The starting design was a nanobody modelled against a DUF4878 domain-containing protein from Neisseria, lying with its CDR3 across a target helix and a neighbouring strand. Every structure and outcome here was computed, with no experimental test. Numbering is sequential along each chain, not by an antibody scheme.

Target: MRILSKSLSTLAVMMLVACSGHSPEDTAKDFTQKSYEGDAEAVIAMIHFPDQEKNKPGVEDMLNGKVKAAVSQQKAYADEYGGIDEISADPAVISGENNDAAQVEVHIRFKQGETKDDNVRLIKTDDGWKVRL

Starting nanobody: QVQLQESGGGLVQAGGSLRLSCAASGRTDSINAMGWFRQAPGKEREFVTAISGFDGYANYADSVKGRFTISRDNAKNTAYLQMNSLKPEDTAVYYCAGDLFTPGYSESSYNYWGQGTQVTVSS

Computed backbone of the complex, before any changes:
């Protein structure tokens, strides 16, 4: 009986590894944290680019520029309030025919007491959950 | 660094239409989400609608679905709110709001705010 319980635990761990290891809640928190930390490269890597957008010349470069500008302002905002103190996420609201869309409400508290709430939209891809801006 | 300016408010009879505009200026290259909130006298400010500049996803409060339409001209950094079939209950100050990333439902989701424009719907 105890050996069978460990088999079930092993299956759960394998599923987490096979699914690239990130829940939609974890992805939303990481996206939010990296944005306020000014890590534009990490943020860009988390964003879902539809295939039609990837194929247009110059679109990816323009989008990267917009994200870098936005992340810079997010960092400046967070620094004004002393940086992030705490990030938490509500449970994801899952939707779509294949359970491949999610919305996550993320709650941010800054060290100087200001708070923000962000709604992060996500889509599940072959590479895990990605953010839809 | 980013300024939002609403226009298009005014007095209209019930059943009529208005179109609000919100022009963003300044460091607008960091604005993705734009939306509208409204505040009626004696009430808390409430979400009306918002739109993503990235993929055009829009959401609406239940009270305005089917009557209001948000749209956006990214080249002009301007959001529009087309309000049809107006009701006296739509009377409020309408505020434009902007955020760097995704459209949220709460006031705390938005970094930038306009000064508001009055919409009055007479019966």

In CDR3, L100 and F101 rested on the helix around target A70 to Q74, while S108 and S109 hydrogen-bonded to the strand at target K116 and D117. CDR2 covered target L133 and R121, and CDR1 reached target Q73.

The first design was S30N/F54Y/Y57F/S109M. S30 had hydrogen-bonded to target Q73, Y57 to target Q103 and S109 to target K116 and D117, while F54 lay against target F49, L63 and L133. The takeaway was that predicted binding deteriorated. Those hydrogen bonds disappeared, Y54 moved over to target P50 and E53, and binder D99 lost its salt bridge to target K116. F57 still packed but lacked the hydroxyl for bonding. Any of these losses could have contributed.

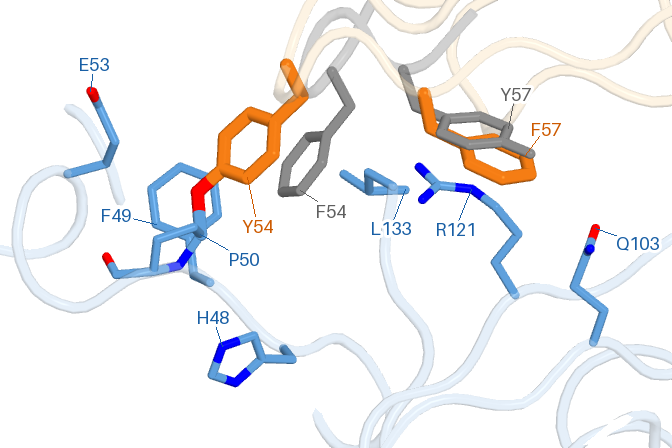
F54Y and Y57F near target F49, P50, E53, Q103 and R121, with old side chains gray, new ones orange and target residues blue. Each close-up shows one of several predicted models, with close polar atoms joined by dashes; a bond that most other predictions lack is treated as absent in the text.

Y112T changed a CDR3 tyrosine that hydrogen-bonded to target Q73. The mutation left predicted affinity about where it was. The shorter threonine made no lasting contact, which suggested that this bond was worth little. The starting design remained the current lead.

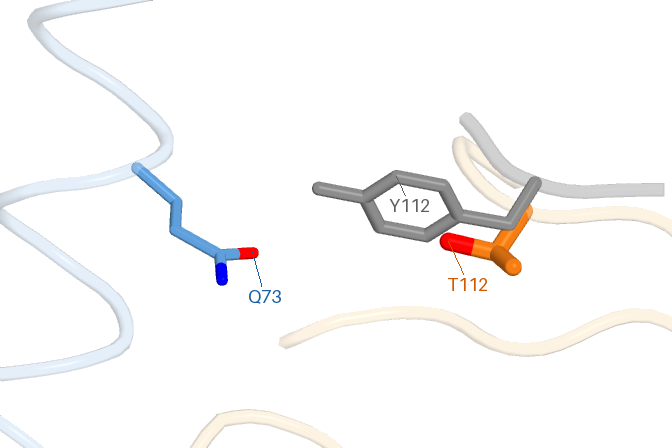
Y112T beside target Q73.

F54R/S106D/S108R/S109P replaced F54 on its hydrophobic patch, S106, which grazed target D117, and both strand-binding serines. The modelled complex was likely far looser than with the current lead. No reliable pose emerged, so there were no new contacts to read. Plausibly, arginine suited the greasy patch poorly, and proline, having no backbone NH, disturbed the strand pairing.

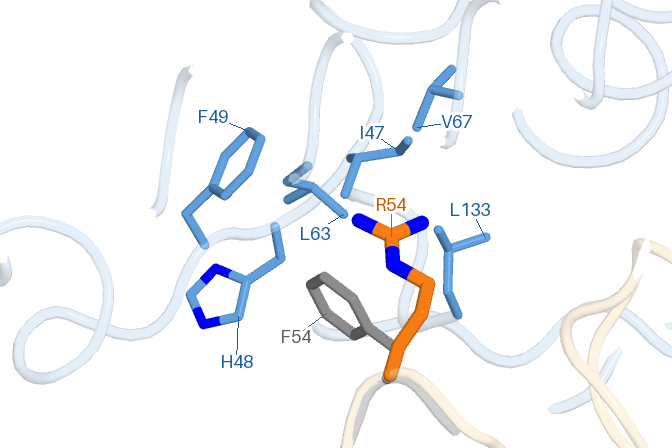
F54R overlaid on the earlier pose, near target F49, L63, V67 and L133.

In N32D/D55H/Y57F/Y110R, the old D55 had salt bridges to target R121 and R132, and Y57 bonded to target Q103. N32 and Y110 only brushed target L133 and K116, respectively. The bottom line was much poorer predicted binding, again without a dependable placement. Removing an acid beside arginines and adding a positive charge near a lysine were both possible causes.

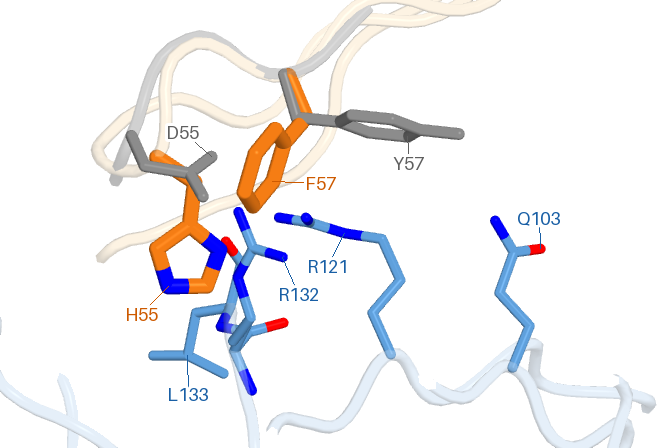
D55H and Y57F overlaid on the earlier pose, near target Q103, R121, R132 and L133.

R27S/Y57G/Y105K/S106T removed both tyrosines that bonded to target Q103, plus the light contacts of R27 with target Q73 and S106 with target D117. This variant's computed binding was weaker than the current lead's. S27 lost contact, and G57, K105 and T106 only skimmed the surface. Glycine left no ring to lie against target R121, which may have added to the cost of the missing bonds.

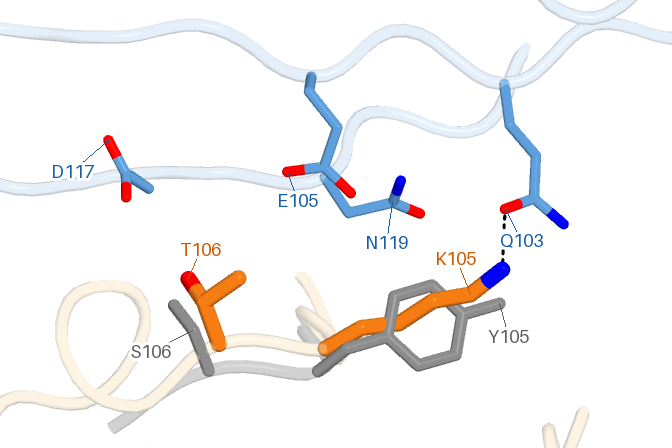
Y105K and S106T near target Q103, E105, D117 and N119.

Next came D29L/T102N/Y105L/S106K. D29 had grazed target K66 and A69, T102 bonded to the target N119 backbone and packed on target L133, Y105 bonded to target Q103, and S106 brushed target D117. Here predicted binding improved, and all four mutations entered the current lead. K106 packed against target D117 and N102 against target N119, while L29 still only grazed target K66 and L105 made no regular contact. A lysine beside an acidic stretch of the target may have helped, but no mutation was isolated.

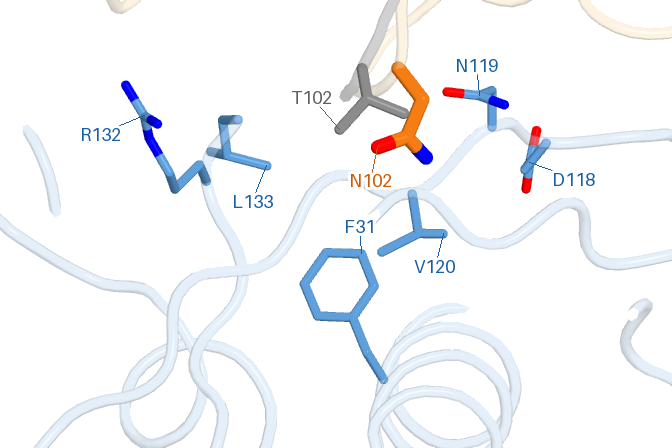
T102N among target D118, N119, V120 and L133.

S30P/S52R/L100I/S108G altered S30, now against target A70, and L100, against target A70, Q73 and Q74. It also changed S52, bonded to the target L133 backbone, and S108, bonded to target D117. These mutations severely compromised predicted affinity, and the model could not settle on a pose. Arginine may have been too large for the space S52 occupied, and glycine removed the hydroxyl at 108, but both explanations were guesses.

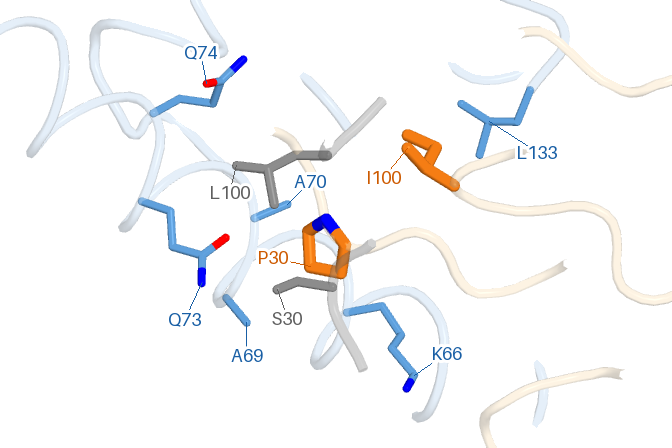
S30P and L100I near target A69, A70, Q73 and Q74.

R27Y/F54Y/D55S/G104A involved R27, by then out of contact, and G104, which brushed target N119. F54 had been covering target F49, P50, L63 and L133, and D55 paired with target R121. The modelled complex was likely looser than with the current lead. Y54 kept most of its packing, Y27 grazed target Q73 and A104 stood clear. S55 bonded to the target L133 backbone while S52 let go of it, and CDR1 gained bonds to the helix. Those gains apparently did not make up for the losses, which included the salt bridge.

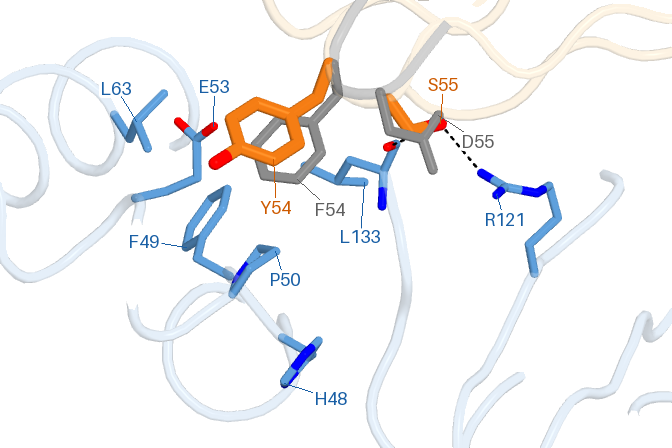
F54Y and D55S near target F49, L63, R121 and L133.

F54D/S108R put charges in place of the ring on the hydrophobic patch and the serine paired with target D117. The result was poorer predicted binding. D54 found a salt bridge with target K66 but kept only target L133 from its old patch, and R108 bonded to target T115 instead of D117. The new polar contacts seemed a poor trade for the original packing and strand pairing.

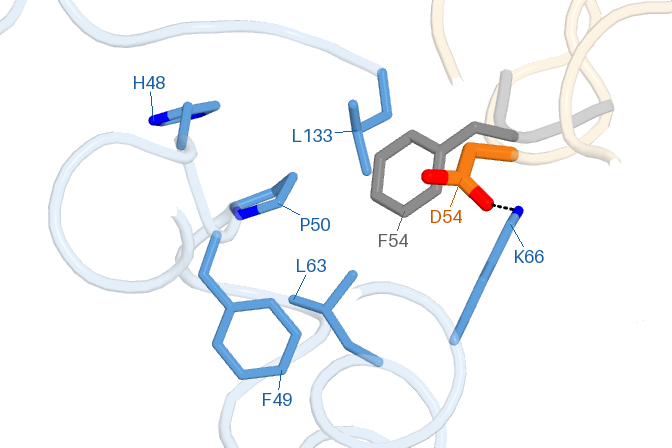
F54D near target F49, L63, K66 and L133.

S108H changed only that serine, which held target D117 through both a backbone-to-backbone bond and further hydrogen bonding. Computed binding came out weaker than the current lead's. Histidine leaned on target D117 without those bonds. This was the cleanest evidence for serine here: its small hydroxyl side chain probably let the two backbones sit close, consistent with the setbacks in designs carrying arginine or glycine.

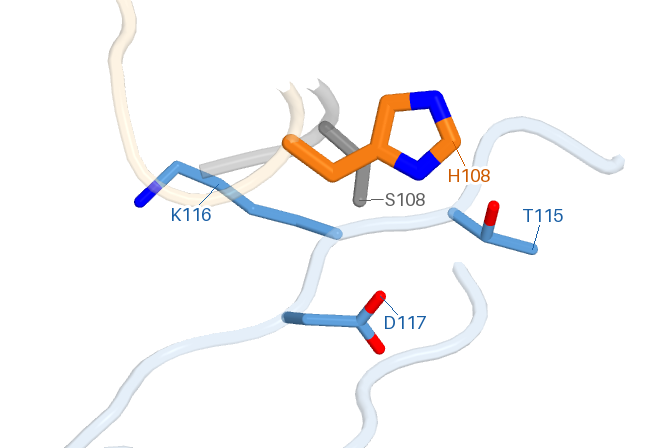
S108H beside target T115, K116 and D117.

In L100F/N111L, the old L100 lay on target A70, Q73 and Q74, and N111 on target Y77. The takeaway was better predicted binding, and both mutations joined the current lead. F100 packed on target Q73 and Q74, L111 on target Y77 and K116, and binder L29 settled against target K66 and A69. Larger or greasier side chains probably suited the tyrosine ring and the carbon portions of these long polar residues, though the pair's contributions could not be separated.

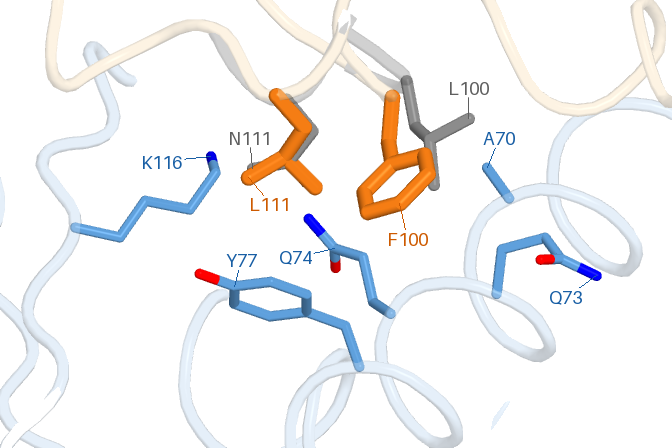
L100F and N111L near target A70, Q73, Q74, Y77 and K116.

P103R/G104Y enlarged two CDR3 residues, a proline with no regular contact and a glycine that grazed target N119. The mutations sharply reduced predicted affinity. Y104 packed on target N119 and R103 brushed it, but the binder shifted, bringing F100 onto target K66 and V67 and taking F54 off target L63. Proline and glycine often shape turns, so the pair may have mattered through loop geometry.

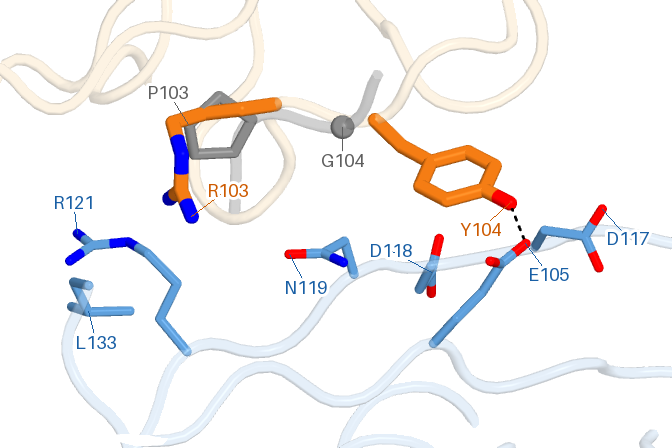
P103R and G104Y near target D117, D118, N119 and R121.

F54L/D55E/G104L/K106R looked conservative except at the glycine beside target N119. F54 had packed on target F49, L63, K66, V67 and L133, D55 paired with target R121, and K106 skimmed target E105, H107 and D117. The modelled complex was likely far looser than with the current lead. E55 formed salt bridges with target R121 and R132, R106 did so with target E105 and D117, and L104 packed on target D118 and N119. However, the pose moved, L54 held only target L133, and S52 lost its bond. Extra charge pairs apparently could not offset the smaller side chain at 54 or a reshaped loop.

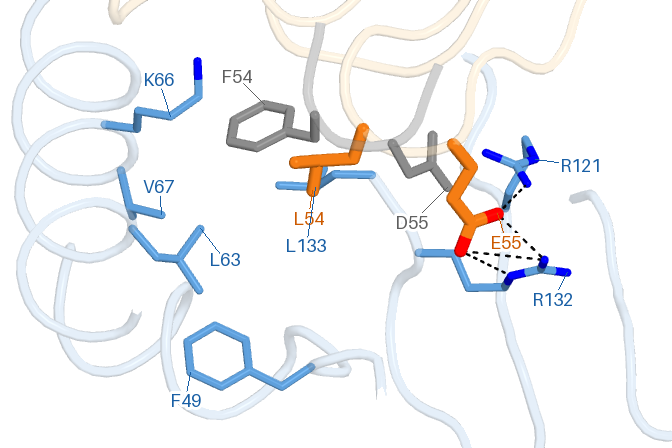
F54L and D55E near target F49, L63, R121, R132 and L133.

L105Y restored the original tyrosine in place of a leucine with no lasting target contact. The bottom line was improved predicted binding, and the mutation was kept. Y105 only brushed target E105 and N119, without its earlier bond to target Q103, so contacts did not explain the gain. The result did suggest that the earlier four-mutation design had advanced despite Y105L.

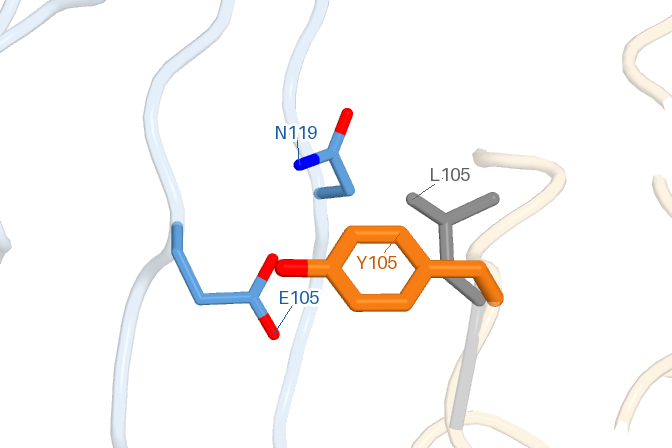
L105Y beside target E105 and N119.

R27S/S30R changed two CDR1 residues on the helix. R27 now packed on target Q73, while S30 lay against target A69, A70 and Q73 and bonded to that glutamine. This variant's computed binding was weaker than the current lead's. S27 lost contact, R30 kept only a backbone bond to target Q73, L29 slid off target K66 and A69, and S52 again lost its bond. A small residue at 30 probably let the loop sit closer, although the loss of R27 could also have mattered.

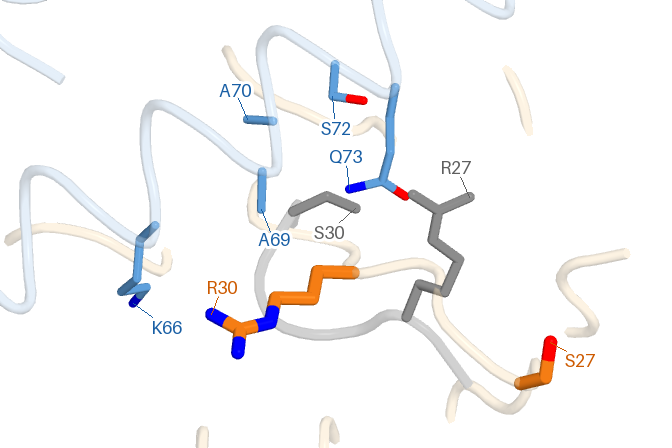
S30R and R27S near target K66, A69, A70 and Q73.

The best design overall was therefore the one made by L105Y, carrying D29L/L100F/T102N/S106K/N111L relative to the start. Its predicted binding was far better than the starting design's, and its interface was modelled with confidence.

Final nanobody: QVQLQESGGGLVQAGGSLRLSCAASGRTLSINAMGWFRQAPGKEREFVTAISGFDGYANYADSVKGRFTISRDNAKNTAYLQMNSLKPEDTAVYYCAGDFFNPGYKESSYLYWGQGTQVTVSS

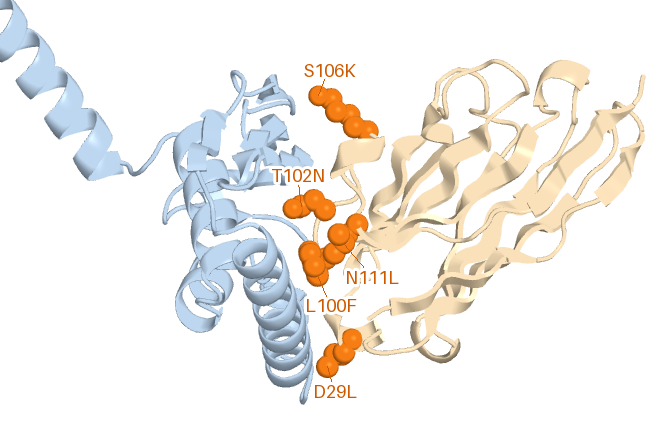
The final complex, with the target pale blue, the binder pale orange and side chains that differ from the start as orange spheres.

For this target, the predictions favored hydrophobic cover along the helix: binder L29 on target G65, K66 and A69, F100 and F101 around target A70 to Q74, and L111 on target Y77, with a small serine at 30. Along the strands they favored polar partners: S108 and S109 on target D117 and K116, D99 paired with target K116, N102 on target N119, and K106 paired with target E105. In CDR2, they favored S52 and F54 at target L133, D55 facing target R121, and Y57 bonding to target Q103. Tyrosine beat leucine at 105, while 112 tolerated threonine.

The predictions argued against bulk at 108, replacing the P103 and G104 pair, and trading F54 or the existing pose for extra salt bridges. Only the preferences at 105, 108 and 112 were isolated by single mutations, so the rest remained inferences from combined changes and modelled contacts.